A surface built from beta strands poses a mixed chemical problem: a binder has to cover exposed hydrophobic side chains while offering hydrogen-bond partners to the polar groups beside them. Here that surface belonged to an ATP/GTP-binding protein from Actinomycetes, and the binder was a helical miniprotein of 64 residues.

Target sequence: MVLLKPTIEMAPPPGSAGAVVGVPVWMWIDRGPSNTGPVSKSVSAGGVTVTATAVVSEVDWAMGDGHSVTCTSPGTPYDVSRAAQGSPDCGYVYQLRSLPERTGGSGKYQITATSVWSIHWAGGGQQGNQTLRLSASTTLAVGELQSVNRGGNG

Starting binder: MSAVEKILEEIPLSEESKKAFYAIYEEIMEMFKPENPEDEKNFVNQMRAIAKSYKEKDEKKEKQ

Predicted structure:
Amino acid sequence: MVLLKPTIEMAPPPGSAGAVVGVPVWMWIDRGPSNTGPVSKSVSAGGVTVTATAVVSEVDWAMGDGHSVTCTSPGTPYDVSRAAQGSPDCGYVYQLRSLPERTGGSGKYQITATSVWSIHWAGGGQQGNQTLRLSASTTLAVGELQSVNRGGNG
Amino acid sequence: MSAVEKILEEIPLSEESKKAFYAIYEEIMEMFKPENPEDEKNFVNQMRAIAKSYKEKDEKKEKQ
């Protein structure tokens, strides 16, 4: 069993061009033993047994616009019934479009999610804690709502 | 020199304990592959604690 890099989920979807300034983006990672834990493993050799228990304690999101968000959970999958309210636990509202001059020419923010695993070890009369960081990246284009002229020029 | 070799120079183990330590180290490294230097350093420090457990077993065996 191997701990996996985060599987990034977003609303609007990762890699898309559906995000809009001022409209909440929902962020989460897929849940599961290898994705977020909790997961435990014991290894024995030569009369010593070491047991490790691992769980994702937070996810750090670099949003590509110079800002970061620390979420203290894997996040909540998008729920259309809460669209106006935004994510209950892991969301972000962009203030600026992903213009090419802000994004190195691509027109999309590069978003990096880092799962922070908390690992506790015990065995052989010893114990300890370890942090393990695993990262994945995606992109998101962020625009503005286009206004519609209603009988005027502008 | 690998991180495992450095640990075993600092904490000499019997051949039996060394084989057991390698077995634990490889299983844990396979499961929790560190991707950055800070996590790798912390991981190696945790492995030293496990090596000390085998050293204590070696020392008890010598006193029998």

The binder's second helix lay along target Lys41, Val43 and Ala45, while its third ran past target Trp121 and the stretch from Gly124 to Arg133. Each round mutated the parent, meaning the best design so far. All structures and binding effects came from computation rather than measurement.

## Round 1: Ile28 and Met31

Scoring Ile28 to Val with Met31 to Arg suggested much poorer predicted binding. In the parent's second helix, Ile28 had grazed target Val43, and Met31 had rested against target Met1 and Lys41. The mutant could not be placed reliably, so contacts offered no explanation, and the parent was kept.

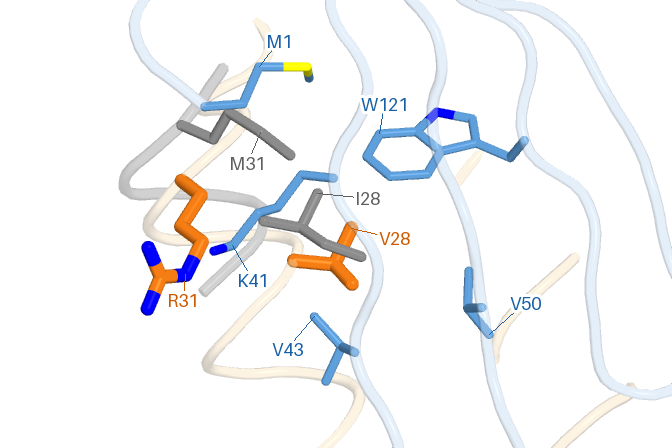
Ile28 to Val and Met31 to Arg, with old side chains gray, new ones orange, and target Met1, Lys41, Val43, Val50 and Trp121 blue. Dashes in these pictures mark polar contacts in a single prediction; the description keeps to bonds found in a majority of the models.

## Round 2: Glu30

Introducing Glu30 to Leu improved predicted binding, and this became the parent. Neither side chain touched the target steadily, so the effect was probably indirect, perhaps through the seating of the second helix. Binder Ile28 now packed against target Lys41 and Val43, while binder Glu27 traded its salt bridge with Lys41 for a backbone hydrogen bond.

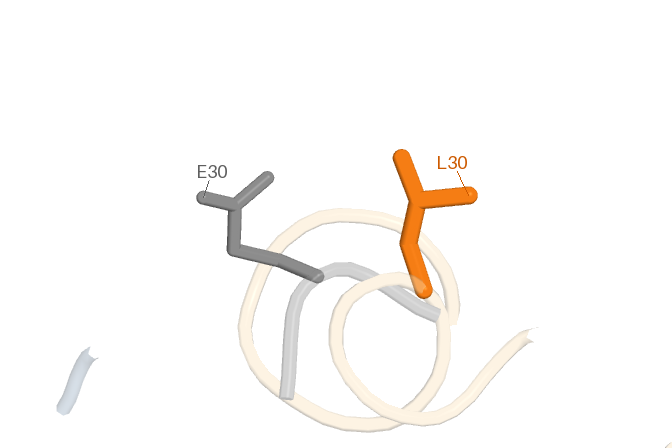
Glu30 to Leu, with the old binder laid onto the new pose and no target residue near enough to draw.

## Round 3: Asn42

Asn42 to Gln, in the third helix, was a downgrade to modelled binding and was dropped. Asparagine had hydrogen-bonded to target Gln130 and the backbone of Asn129, whereas glutamine found no lasting partner. The binder also shifted, drawing its Ile28 off target Lys41 and Val43, which suggested that the longer amide fitted poorly.

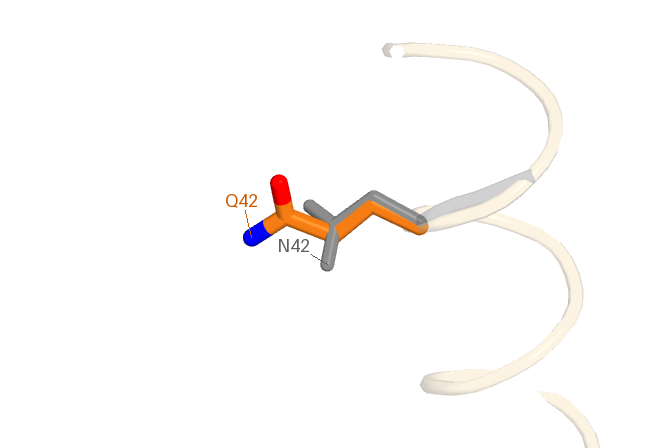
Asn42 to Gln, with the old binder overlaid on the new pose and no target residue within drawing range.

## Round 4: Met29

Incorporating Met29 to Leu reduced predicted affinity, so methionine stayed. It had reached from the second helix to target Trp121, a contact leucine did not keep, and the salt bridge from binder Asp39 to target Arg133 also went. Both side chains are hydrophobic, so methionine's length and flexibility probably made the difference.

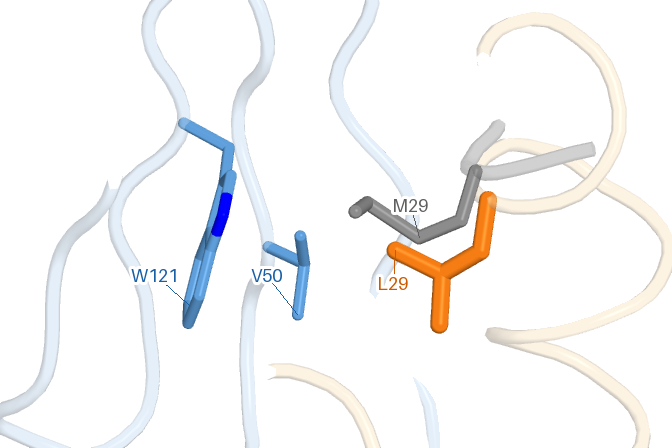
Met29 to Leu beside target Val50 and Trp121.

## Round 5: Ile28

Ile28 to Thr read as a loss for computed binding and was not kept. Isoleucine had nestled among target Lys41, Val43, Val50 and Ala52; threonine, in a shifted pose, met Val50 and Trp121. A smaller side chain bearing a hydroxyl seemed ill suited to this largely nonpolar patch.

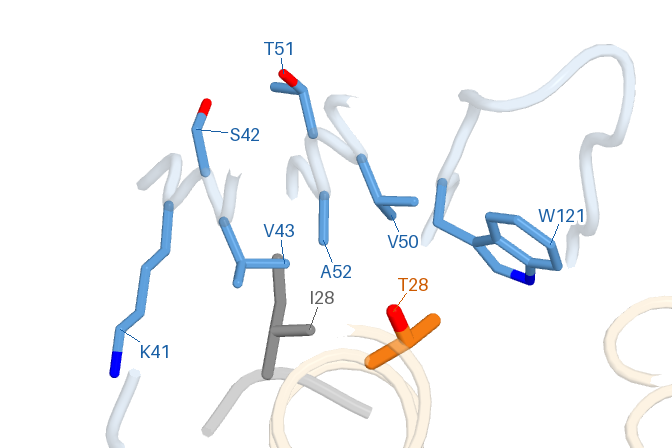
Ile28 to Thr among target Lys41, Val43, Val50, Ala52 and Trp121.

## Round 6: Phe43 and Tyr54

Taken together, Phe43 to His and Tyr54 to His appeared to disfavor predicted binding strongly, and the parent stood. In the third helix, His43 only brushed target Gln130, where phenylalanine had packed. His54 still met target Gly46 and Val48 but lost tyrosine's packing against Ala45 and its hydrogen bond to that backbone. The smaller, more polar ring could have been costly at either position.

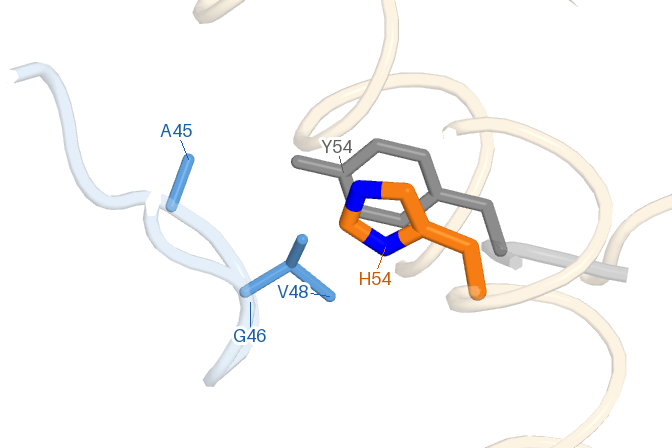
Tyr54 to His beside target Ala45, Gly46 and Val48.

## Round 7: Gln46

Scoring Gln46 to Asn suggested better predicted binding, and it was carried forward. The shorter amide gave up target Gly128 but still lay against Trp121 and hydrogen-bonded to Trp121, Gln130 and the Asn129 backbone. Binder Asp39 gained packing against target Thr131, as did binder Ala49 against Trp121. Making the same bonds with less reach may have let the third helix sit closer.

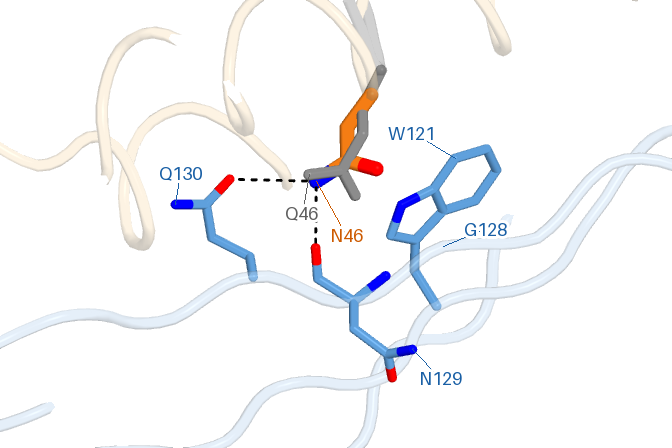
Gln46 to Asn with target Trp121, Gly128, Asn129 and Gln130.

## Round 8: Ile28 and Met29

Introducing Ile28 to Leu and Met29 to Val brought a steep decline in predicted binding, and both were discarded. Binder position 28 let go of target Lys41, Val43, Val50 and Ala52, and position 29 let go of target Trp121. The effects could not be separated, but hydrophobicity without a matching shape was apparently insufficient.

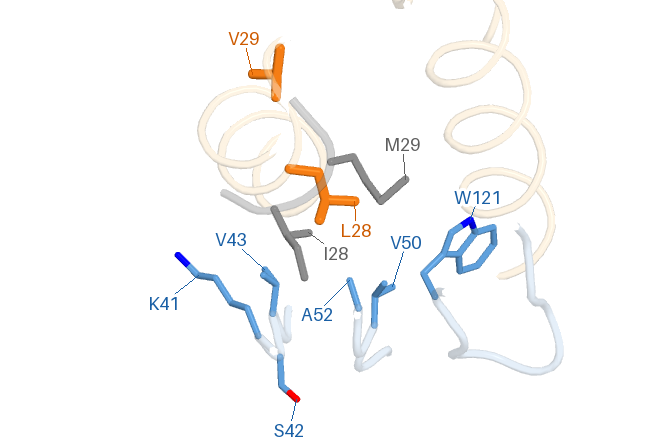
Ile28 to Leu and Met29 to Val near target Lys41, Val43, Val50, Ala52 and Trp121.

## Round 9: Asn46 and Glu56

Asn46 to Arg with Glu56 to Gly amounted to a major downgrade to modelled binding, leaving the parent in place. Arginine still lay against target Trp121 but made none of asparagine's hydrogen bonds. Binder Glu56 had only skimmed target Gly124 and Gln126, and glycine held no contact. The missing bonds, a third helix loosened by glycine, or both could have been responsible.

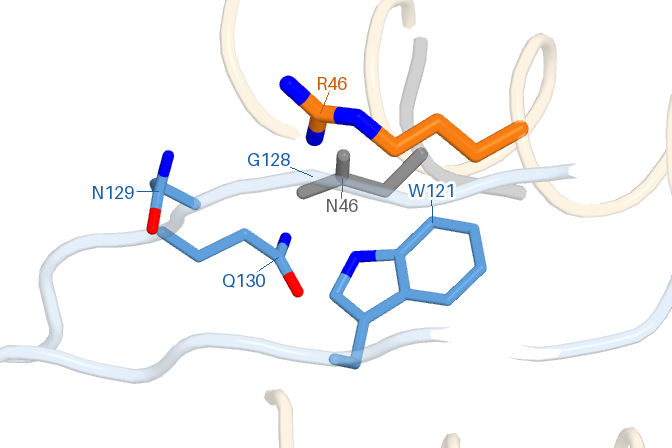
Asn46 to Arg with target Trp121, Gly128, Asn129 and Gln130.

## Round 10: Ile28

Incorporating Ile28 to Phe lowered predicted affinity, so isoleucine remained. The ring kept target Val50 and reached Trp121 but left Lys41, Val43 and Ala52. Binder Ile24 came off Val50 and binder Met29 off Trp121, as though the bulkier side chain had displaced its neighbors.

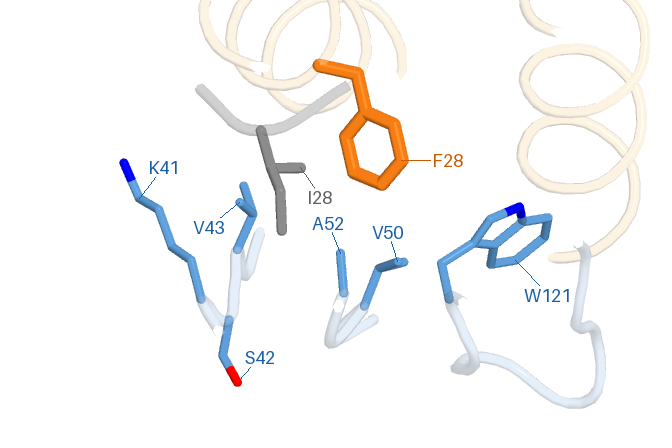
Ile28 to Phe among target Lys41, Val43, Val50, Ala52 and Trp121.

## Round 11: Pro34 and Lys57

Pro34 to His with Lys57 to Tyr came out as a large loss for computed binding and was set aside. The proline, in the loop between the second and third helices, had packed against target Gln130, which histidine only grazed. Binder Lys57 had rested on target Gly47 and Val48, whereas tyrosine scarcely reached Gly46. Packing thinned at both sites, so neither could be singled out.

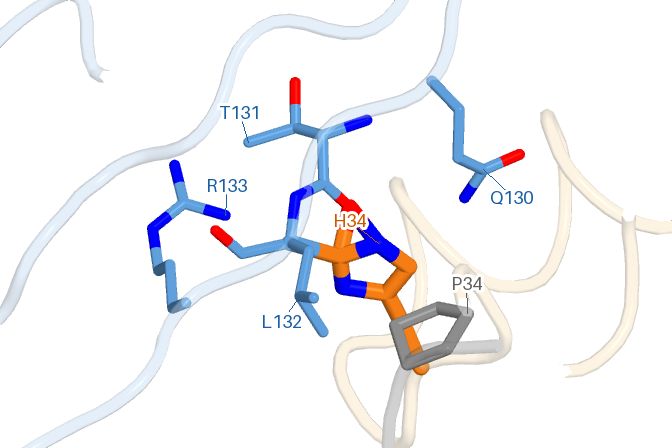
Pro34 to His near target Gln130, Thr131, Leu132 and Arg133.

## Round 12: Asn42 and Lys57

Taken as a pair, Asn42 to Thr and Lys57 to Met appeared to favor predicted binding, and both third-helix mutations entered the parent. Threonine lost the hydrogen bond to the backbone of target Asn129, while methionine kept target Gly47 but not Val48. These contacts did not explain the gain, and neither mutation was tested alone.

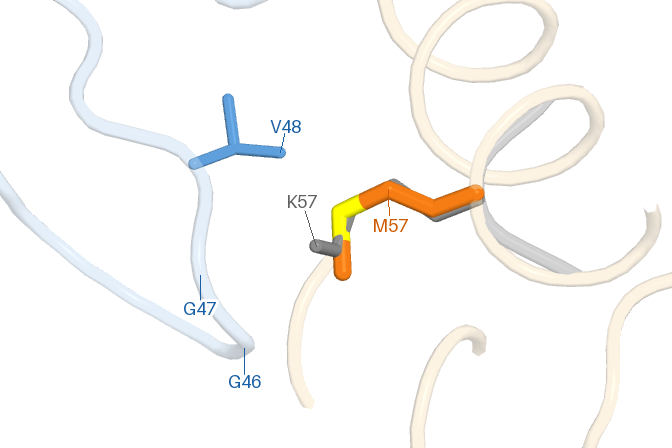
Lys57 to Met beside target Gly46, Gly47 and Val48.

## Round 13: Pro34

Scoring Pro34 to Ile suggested far poorer predicted binding, so proline was retained. In this parent it only brushed target Gln130, Thr131 and Leu132, and isoleucine just grazed Leu132. Farther off, however, binder Ile28 lost target Lys41 and Ala52. Proline's restricted backbone may have shaped the loop in a way that positioned the second helix.

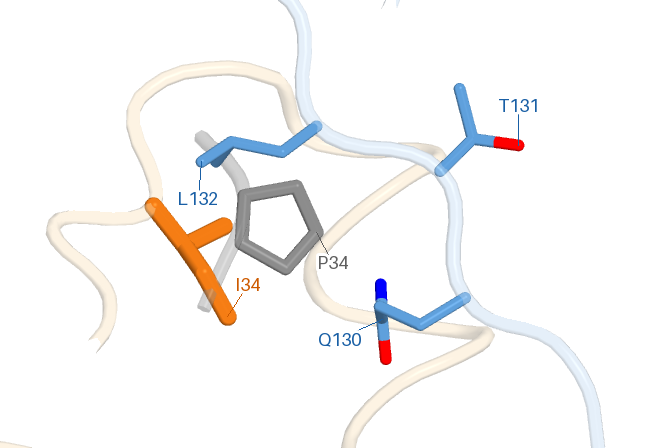
Pro34 to Ile near target Gln130, Thr131 and Leu132.

## Round 14: Ala49

Introducing Ala49 to Met gave no real shift in predicted binding, and the parent kept alanine. Both residues packed from the third helix against target Trp121 and Gln126. There seemed to be room for a longer side chain, but it found no new partner.

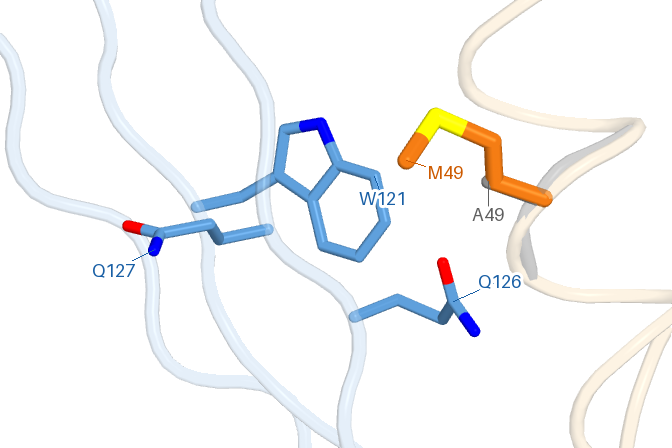
Ala49 to Met beside target Trp121, Gln126 and Gln127.

## Round 15: Asp39 and Asn46

Asp39 to Glu with Asn46 to Gln was a severe downgrade to modelled binding and was rejected. Each side chain grew by a methylene, and the binder moved. Glu39 lost aspartate's hold on target Gln130, Thr131 and Arg133, while Gln46 bonded to the backbone of target Gln127 instead of asparagine's partners. Round 7 had already favored asparagine, but glutamate's share of the loss remained unknown.

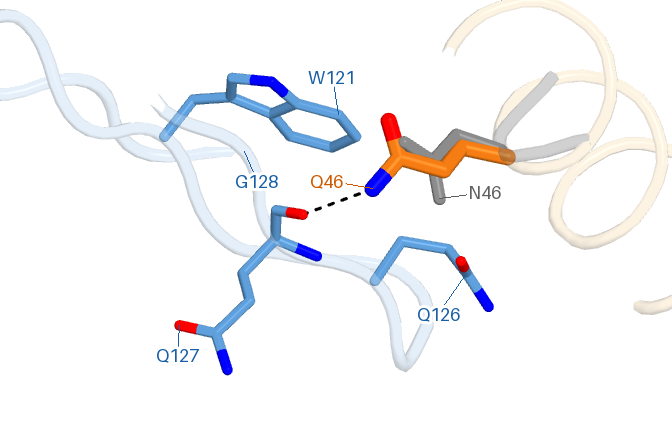
Asn46 to Gln near target Trp121, Gln126, Gln127 and Gly128, with the old binder laid onto the new pose.

## Round 16: Ser53

Incorporating Ser53 to Ala left predicted affinity about the same, and the parent was unchanged. Alanine still packed from the third helix against target Gly124 but had no hydroxyl to bond to its backbone. That bond therefore seemed dispensable.

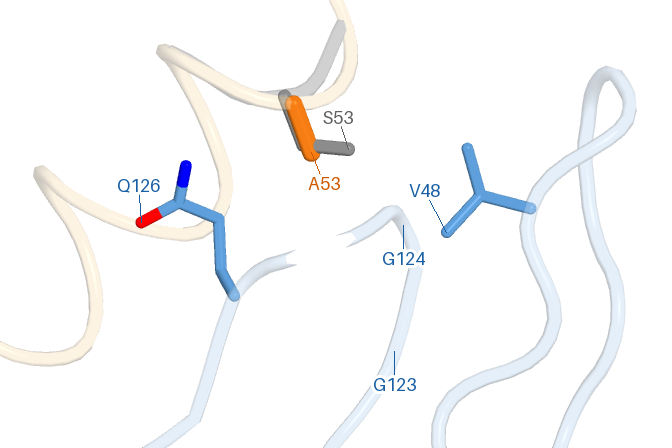
Ser53 to Ala with target Val48, Gly123, Gly124 and Gln126.

## Round 17: Ser53

Ser53 to Glu registered as a heavy loss for computed binding and was dropped. Like alanine, glutamate kept the packing against target Gly124 and lost the hydrogen bond, so the contacts alone did not account for it. A likelier cause was the cost of holding a larger, charged group against the target's loop.

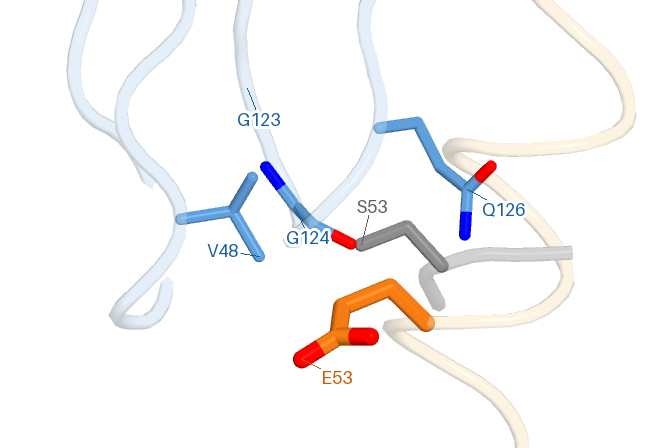
Ser53 to Glu with target Val48, Gly123, Gly124 and Gln126.

## Round 18: Met31

Taken on its own, Met31 to Lys appeared neutral for predicted binding and was not adopted. Methionine's packing against target Met1 gave way to glancing contact with target Met1, Leu3, Lys41 and Leu132. This second-helix position probably lay at the rim, where a charge could stay solvated.

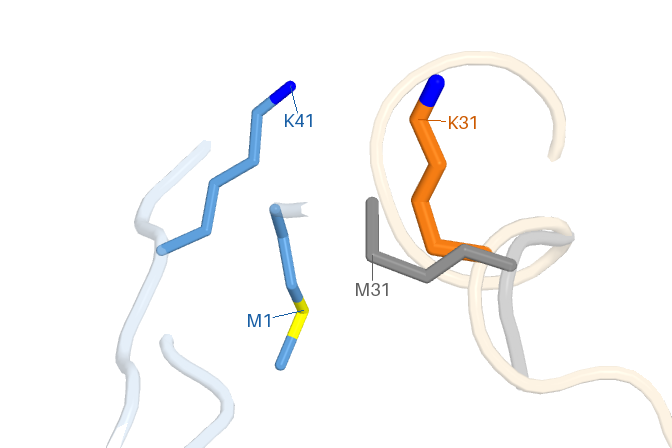
Met31 to Lys beside target Met1 and Lys41.

## The resulting design

The best design carried Glu30 to Leu, Asn42 to Thr, Gln46 to Asn and Lys57 to Met. It was predicted to bind far better than the start, with a confidently modelled interface.

Final binder: MSAVEKILEEIPLSEESKKAFYAIYEEIMLMFKPENPEDEKTFVNNMRAIAKSYKEMDEKKEKQ

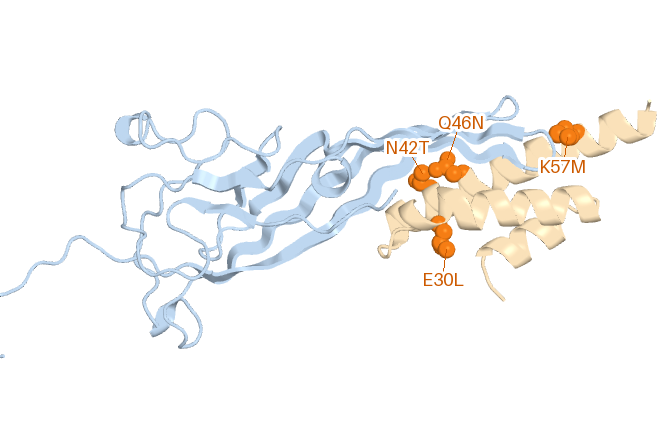
The whole final complex, with the target pale blue, the binder pale orange and side chains that differ from the start as orange spheres.

## What the target favored

On the binder's second helix, the predictions favored hydrophobic side chains of particular shapes. Ile28 covered target Lys41, Val43, Val50 and Ala52, and Met29 reached target Trp121, flanked by binder Ile24 and Phe32, which were never varied. Polar or aromatic replacements at 28 and leucine at 29 fared worse. Binder Leu30 and Pro34 were also preferred despite little or no direct contact.

On the third helix, the predictions favored a short amide at 46 for hydrogen bonding to target Trp121, Asn129 and Gln130. Binder Asp39 paired with target Arg133, Phe43 lay against target Gln130, and Tyr54 bonded to the backbone of target Ala45. These looked worth keeping, as did binder Thr42 and Met57, although all were changed only in double mutants. Position 53 suited a small, uncharged residue, while 49 tolerated methionine and 31 lysine. Glutamate at 53 and glutamine at 42 were changes to avoid, and even conservative swaps were often predicted to weaken binding when they altered a side chain's reach or branching.